# Reshaping a minibinder for a Corynebacterium DUF7426 family protein

The target is a DUF7426 family protein from Corynebacterium.

Target sequence: MRNTILVRAFTHAPDRTPSGGTLNPRTQQPTNWEATRMTDFGQLDEQLDEYDISFTFKGEDYKVTPSAEQVLEFHRDYYNARKSDEDSGMGVWKRVAPLLGSKFNPKTAKISGGILEQVMEAGATYSQLERLVSAVHFKYVQGDDLAKAYFETGELGKAVDILKQKNNASQQD

Starting binder sequence: SLLDKVEEARKIVESTNDPAIIDVMEFFLLRVLFMLRVSDDDSEDLRKTREAARKLREAIRRKRQ

Predicted structure:
Amino acid sequence: MRNTILVRAFTHAPDRTPSGGTLNPRTQQPTNWEATRMTDFGQLDEQLDEYDISFTFKGEDYKVTPSAEQVLEFHRDYYNARKSDEDSGMGVWKRVAPLLGSKFNPKTAKISGGILEQVMEAGATYSQLERLVSAVHFKYVQGDDLAKAYFETGELGKAVDILKQKNNASQQD
Amino acid sequence: SLLDKVEEARKIVESTNDPAIIDVMEFFLLRVLFMLRVSDDDSEDLRKTREAARKLREAIRRKRQ
């Protein structure tokens, strides 16, 4: 196979996004080649989406795909804040703003640049900015379904319903 | 109102052991704390909301020990 190479390099690691990290018992088989068959995930760029975040406000389109580095930094900062159990509301803005090309100044509590500044200049209320910021956070932590539901409604009950539906689908009860 | 939402969030936290739901409610708490920090101050509604936020934080803490 054209991809017959690969040492078996791989763990399974891969866990994969679907959280299904199926705790599949190691499927490593004996040392014959069946057990060492390389995993072919296909083309990395096959599923490219041009924009990761897209919304409209007052007739204008806003679109961005944060860089991989920005997303990794967001997750690092989010995970560290959770470990401290002392996360602040200011931290939410600081972590999310760069994903929208914006900057949060922790000394002045001001937001500048990027999509957040543009949306504020277009007249967004605090509540509308909060919905946007929260939806972006949910997208990178919880997933698109929750993020979209919250962006559209601003309702915590809708977010909880989405999570309950996912739990029911995986539990059979 | 914001107070009603904070109280609803606390009831949700108290009624579940699902860590994903608790994470969402904690994120909501952080938004509330930010709003309370930047608001002017001392209305009775804001005072009640601060107390409710404190209770929500305690409820989250109990679920995460």
């Amino acid at each position: 196979m054209r991809n017959t190479i690969l040492v078996r390099a791989f763990t399974h690691a891969p866990d994969r996004t679907p959280s299904g990290g199926t705790l599949n018992p190691r499927t490593q088989q004996p040392t014959n080649w069946e057990a060492t068959r390389m995993t072919d995930f296909g083309q990395l760029d096959e599923q490219l989406d041009e924009y990761d975040i897209s919304f409209t406000f007052k007739g204008e389109d806003y679109k961005v795909t944060p860089s991989a580095e920005q997303v990794l930094e967001f997750h690092r900062d989010y995970y560290n804040a959770r470990k401290s159990d002392e996360d602040s509301g200011m931290g939410v803005w600081k972590r999310v703003a760069p994903l929208l090309g914006s900057k949060f100044n922790p000394k002045t509590a001001k937001i500048s640049g990027g999509i957040l500044e543009q949306v504020m200049e277009a007249g967004a209320t605090y509540s509308q900015l909060e919905r946007l910021v929260s939806a972006v956070h949910f997208k990178y932590v919880q997933g698109d379904d929750l993020a979209k539901a919250y962006f559209e409604t601003g309702e915590l009950g809708k977010a909880v319903d989405i999570l309950k539906q996912k739990n029911n689908a995986s539990q059979q009860d | 109102s914001l107070l009603d939402k904070v109280e609803e969030a606390r009831k949700i936290v108290e009624s579940t052991n699902d860590p994903a739901i608790i994470d969402v409610m904690e994120f909501f708490l952080l938004r509330v704390l930010f709003m309370l920090r930047v608001s002017d101050d001392d209305s009775e509604d804001l005072r009640k909301t601060r107390e409710a936020a404190r209770k929500l934080r305690e409820a989250i803490r109990r679920k995460r020990q």

All structures and binding outcomes here are computed predictions, not measurements.

## 1. Phe27→His

The binder is altered by Phe27→His, and its predicted grip tightens. Both rings reach from helix 2 to the target's Val92, Ser134, His137 and Phe138, but histidine also hydrogen-bonds to Ser134 and His137. This partly polar pocket seems to reward a ring that can pair with its polar groups. The variant becomes the template, the best design so far, on which the next change is made.

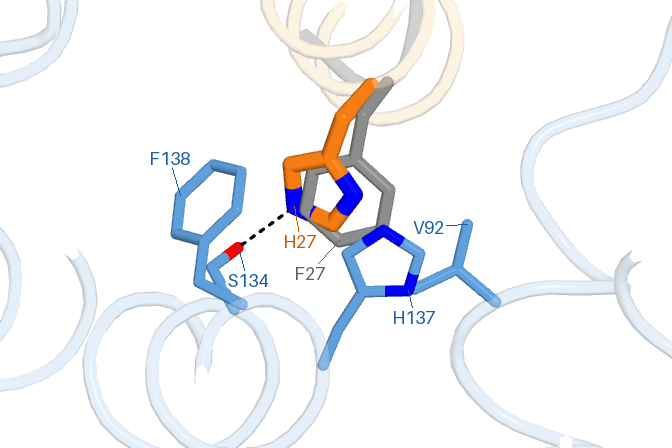
Phe27→His, with the old side chain gray, the new one orange, and target residues Val92, Ser134, His137 and Phe138 blue. Dashes in these pictures mark polar contacts in a single prediction; the text follows the consensus of the predictions, so the two can differ.

## 2. Val24→Glu + Leu30→Phe + Arg64→Gly

Once Val24→Glu + Leu30→Phe + Arg64→Gly is made, the binder is expected to grip far more loosely. In the template, which is retained, Val24 touches target Phe138 and Gln142, Leu30 touches target Val92, and Arg64 lies near target Arg82. The variant cannot be placed reliably. Burying a charge or destabilizing helix 3 with glycine could be costly, but neither is tested alone.

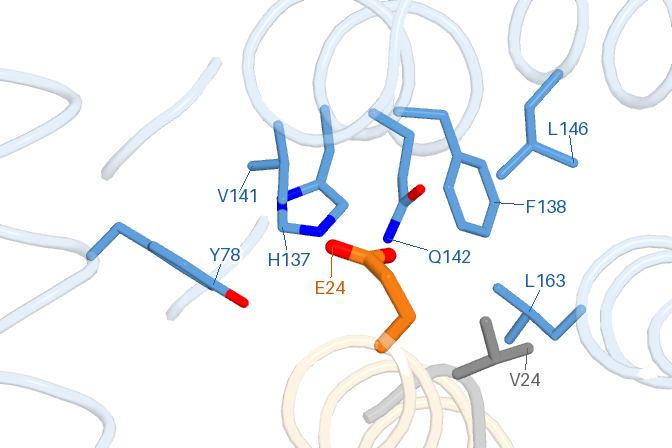
Val24→Glu near target Phe138, Gln142 and Leu163.

## 3. Arg64→Ser

The Arg64→Ser variant is compared with the template, and its computed binding is worse. Removing a positive charge near target Arg82 might seem helpful, yet the model finds no dependable binding arrangement. The contacts do not explain the loss, and Arg64 stays.

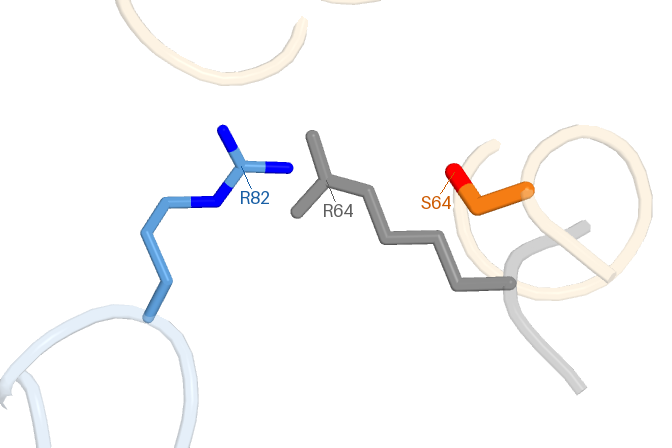
Arg64→Ser beside target Arg82.

## 4. Met35→Arg

Relative to the template, Met35→Arg leaves the predicted association about the same. Methionine on helix 2 rests against target Tyr126, which arginine only grazes, and binder Phe34 loses touch with target Phe104. These contacts appear to matter little. The change is not adopted.

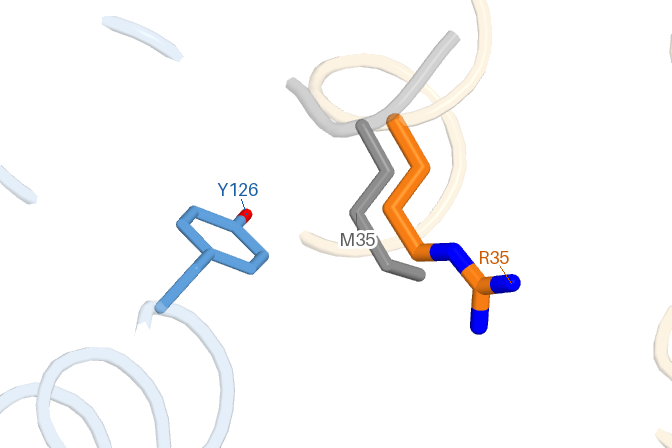
Met35→Arg beside target Tyr126.

## 5. Phe34→Gln

The Phe34→Gln change compromises predicted affinity. The phenyl ring, on helix 2, nestles among the target's Gly89, Met90, Trp93, Phe104 and Tyr126. Glutamine keeps the Met90 contact and hydrogen-bonds to Trp93 and Tyr126. In so hydrophobic a pocket, those bonds probably cannot repay the lost packing. Phe34 remains.

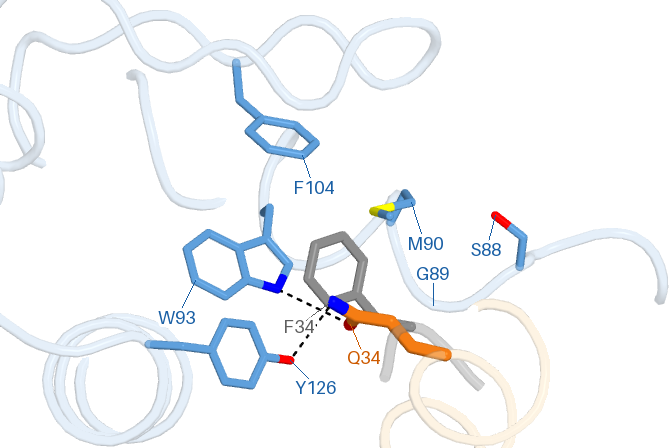
Phe34→Gln among target Met90, Trp93, Phe104 and Tyr126.

## 6. Val24→Ala + Met25→Asp

The binder receives Val24→Ala + Met25→Asp, and its modelled grip loosens sharply. Val24 had leaned on target Phe138 and Gln142, while Met25 brushed target Val160; the variant has no trustworthy placement. Shrinking one side chain and charging its neighbor plausibly spoils a largely nonpolar patch. Both changes are dropped.

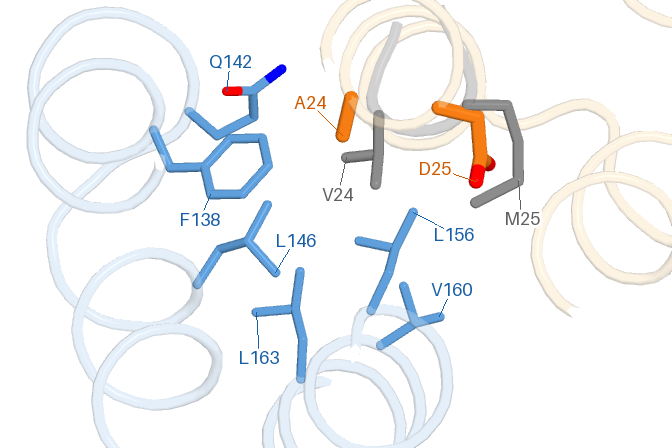
Val24→Ala + Met25→Asp near target Phe138, Gln142, Leu156 and Val160.

## 7. Arg57→Glu

With Arg57→Glu in place, the binder is predicted to hold more loosely than the template. Arginine reaches from helix 3 to hydrogen-bond with the backbone of target Asp87, whereas glutamate finds no lasting contact. Binder Arg61 also loses its salt bridge to target Asp85. This acidic loop likely disfavors added negative charge, and Arg57 is kept.

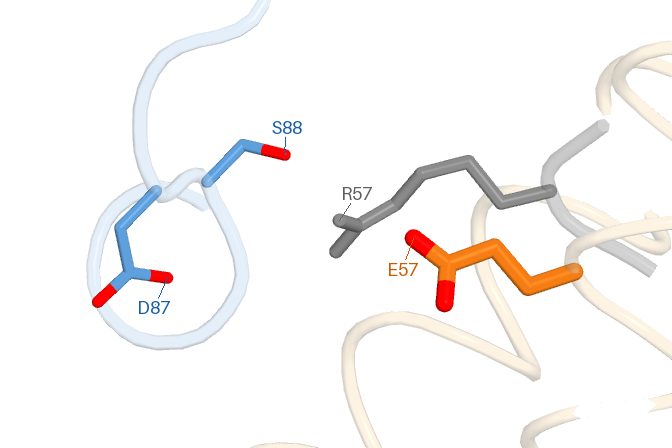
Arg57→Glu beside target Asp87 and Ser88.

## 8. Ile21→Tyr + Asp23→Glu + Arg31→Phe

The Ile21→Tyr + Asp23→Glu + Arg31→Phe variant is weighed against the template, and its predicted binding is worse. On helix 2, both position 21 and Ala20 lose contact with target Leu163, and Glu23 fails to keep the salt bridge to target Arg82. Phe31 trades a salt bridge with target Glu130 and a hydrogen bond to target Tyr150 for packing against the target's Val92, Trp93, Glu130 and Val133.

Binder Leu30 gains a backbone hydrogen bond to target Gly89, but the losses seem to outweigh the gains. No single change can be blamed, and the template stands.

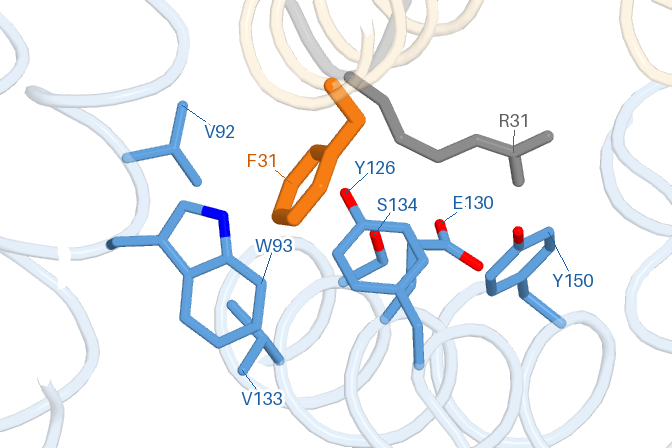
Arg31→Phe among target Trp93, Glu130, Val133 and Tyr150.

## 9. Met25→Tyr

Relative to the template, Met25→Tyr strengthens the modelled association. Methionine hardly reaches target Val160, while tyrosine lies against both target Leu156 and Val160. The broad ring probably covers this hydrophobic helix face better. Elsewhere, binder Leu30 picks up target Ser88, and binder Phe34 loses target Phe104. Tyr25 joins the template.

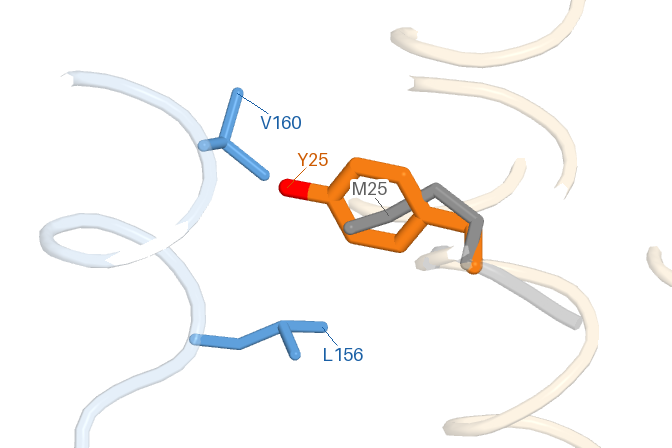
Met25→Tyr beside target Leu156 and Val160.

## 10. Arg61→Glu

The Arg61→Glu change lowers computed affinity. A salt bridge from helix 3 to target Asp85 gives way to two neighboring negative charges. Turning attraction into repulsion is the likely cause, and Arg61 stays.

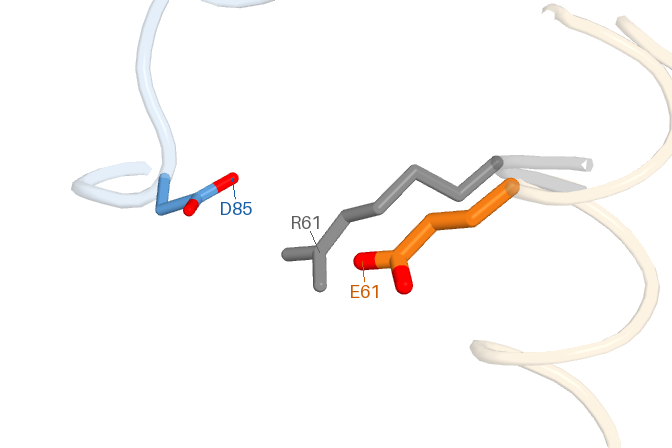
Arg61→Glu beside target Asp85.

## 11. Leu30→Trp + Arg37→Met

The binder is altered by Leu30→Trp + Arg37→Met, which tightens its predicted grip. On helix 2, Leu30 touched the target's Asp87, Ser88 and Val92; tryptophan keeps Val92 and extends to target Tyr78, Ala81 and Arg82. Met37 rests on target Met90, as arginine did. Target Asp87 now meets binder Leu33 and exchanges its backbone hydrogen bond with binder Arg57 for a salt bridge.

The large indole ring may fill space that leucine left open, although the pair's contributions cannot be separated. Both are carried forward.

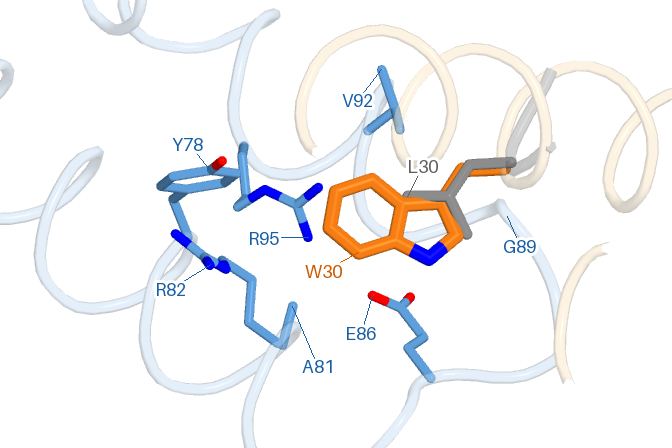
Leu30→Trp among target Tyr78, Ala81, Arg82 and Val92.

## 12. Asp23→Leu

Once Asp23→Leu is made, the binder is expected to hold far more loosely. Leucine gives up the salt bridge to target Arg82 and settles against target Gln142. Binder Ala20 and Ile21 lose target Leu163, and binder Tyr25 loses target Leu156, though binder Val24 and Glu26 gain contacts. A nonpolar side chain may suit these polar surroundings poorly and shift how the helix sits. The change is discarded.

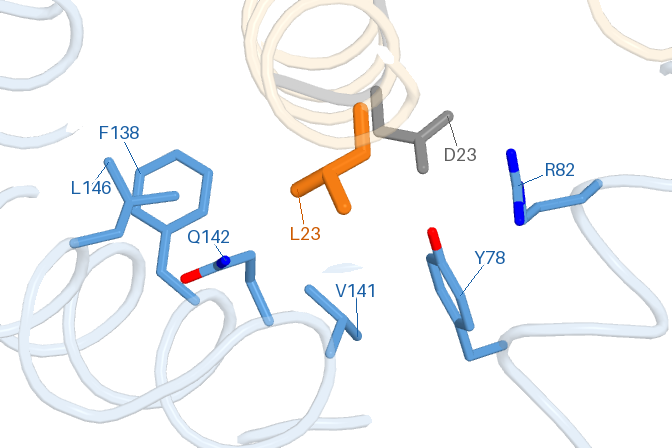
Asp23→Leu near target Tyr78, Arg82 and Gln142.

## 13. Tyr25→Leu + His27→Tyr + Phe34→Gln

The Tyr25→Leu + His27→Tyr + Phe34→Gln variant is set against the template, and its computed binding is far worse. Leu25 misses target Leu156, and binder Ile21 loses target Val160. Tyr27 still hydrogen-bonds to target Ser134 but no longer to target His137, while Gln34 again swaps aromatic packing for hydrogen bonds. Gln34 was unfavorable alone in step 5, and the other changes may add to that cost. None is kept.

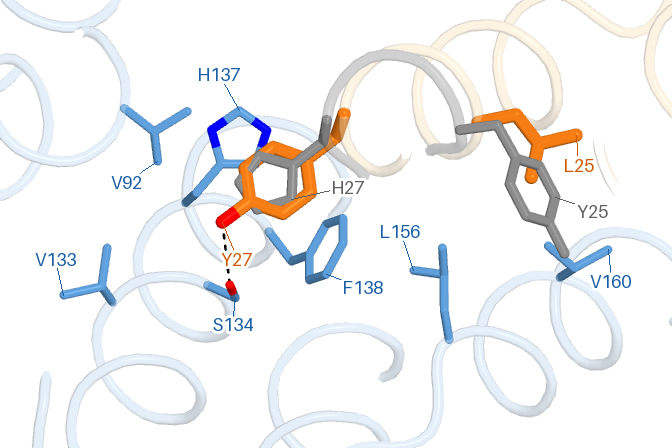
His27→Tyr + Tyr25→Leu near target Ser134, His137, Leu156 and Val160.

## 14. Asp23→Asn + Arg31→Gln + Val38→Met

Relative to the template, Asp23→Asn + Arg31→Gln + Val38→Met strengthens the predicted association. Asn23 only skims target Arg82, losing the salt bridge. Gln31 gives up arginine's links to target Glu130 and Tyr150 and hydrogen-bonds to target Trp93 and Ser134. Met38 reaches target Ala109, where valine had no consistent partner, and binder Trp30 adds target Arg95.

All three enter the template, with the credit unassigned. Both salt bridges are dispensable in this combination, which suggests that the trouble in step 12 went beyond lost charge.

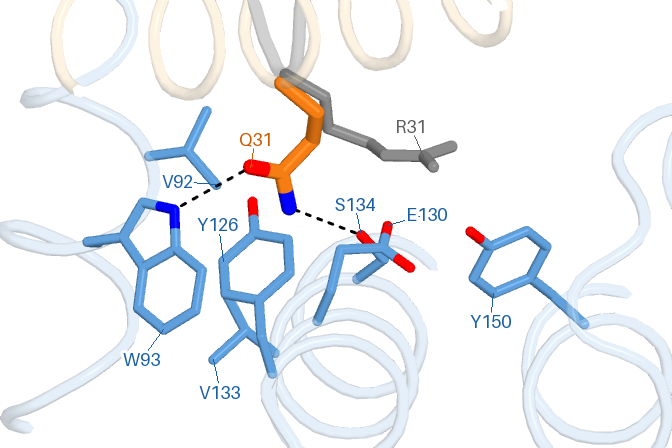
Arg31→Gln among target Trp93, Glu130, Ser134 and Tyr150.

## 15. Val24→Ala + Met37→His

The Val24→Ala + Met37→His pair leaves predicted affinity about where it was. Valine touches the target's Phe138, Gln142, Leu156 and Val160, whereas alanine reaches only Leu156, and binder Ile21 and Phe28 also lose some packing. His37 keeps target Met90 and adds target Ser88, while binder Arg57 gains a hydrogen bond to the backbone of target Glu86. Gains and losses may cancel, and the template is unchanged.

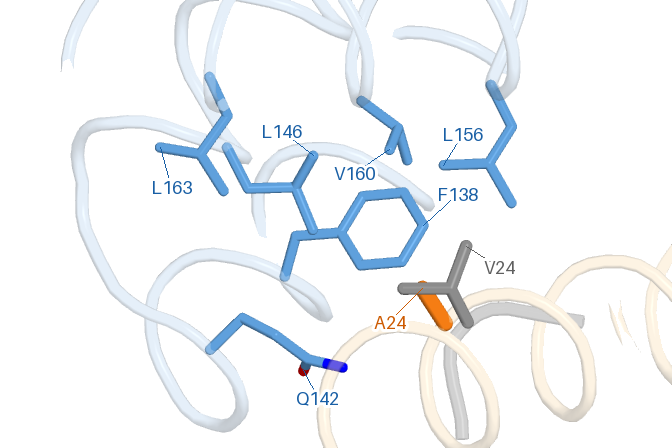
Val24→Ala near target Phe138, Gln142, Leu156 and Val160.

## 16. Val24→Ala + Arg61→Lys

The binder takes on Val24→Ala + Arg61→Lys, and its modelled grip becomes much looser. Alanine again retains only target Leu156. Lysine, though positive, scarcely reaches target Asp85, and the salt bridge disappears. Binder Trp30 loses target Arg95, and binder Gln31 loses its hydrogen bond to target Ser134.

Comparison with step 15 casts suspicion on the shorter lysine, but His37 may have masked alanine's cost there. Neither change is kept.

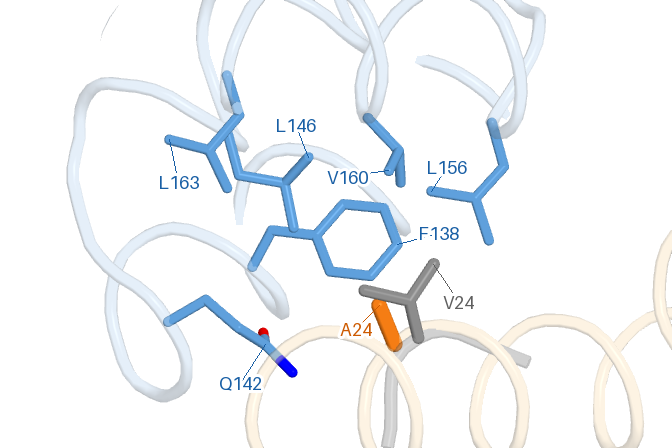
Val24→Ala with target Phe138, Gln142, Leu156 and Val160.

## What this target wants from a binder

The best design comes from step 14 and is predicted to bind far better than the start. It carries Asp23→Asn + Met25→Tyr + Phe27→His + Leu30→Trp + Arg31→Gln + Arg37→Met + Val38→Met.

Final binder sequence: SLLDKVEEARKIVESTNDPAIINVYEHFLWQVLFMLMMSDDDSEDLRKTREAARKLREAIRRKRQ

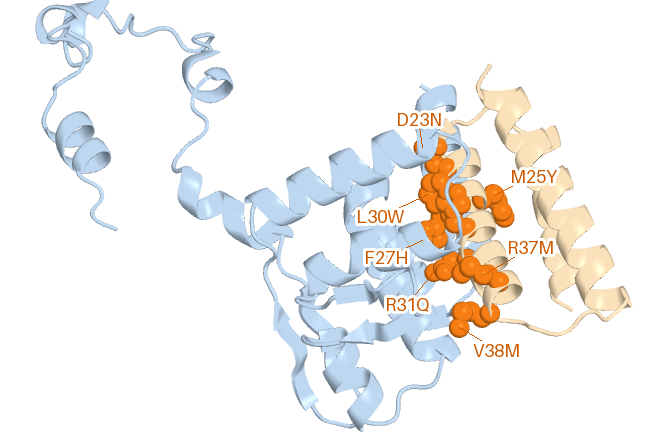
The final complex, with the target pale blue, the binder pale orange, and side chains that differ from the start as orange spheres.

Binder helix 2 carries most of the interface. The predictions favor aromatic rings on the hydrophobic patches, with Tyr25 against target Leu156 and Val160, and Phe34 among target Met90, Trp93 and Tyr126. At binder position 27 they favor a ring that hydrogen-bonds to both target Ser134 and His137. Bulky Trp30, polar Gln31 and methionines at 37 and 38 are also favored, though only as parts of combined changes. Nonpolar Ile21 and Val24 complete that face of the binder.

On helix 3, the predictions favor arginines at 57 and 61, facing the target's acidic loop, and at 64 for reasons that remain unclear. Binder position 23 appears to need polarity more than charge. The changes they disfavor most clearly are leucine at 23, glutamine at 34, glutamate at 57 or 61 and serine at 64, with less direct evidence against acidic side chains at 24 and 25.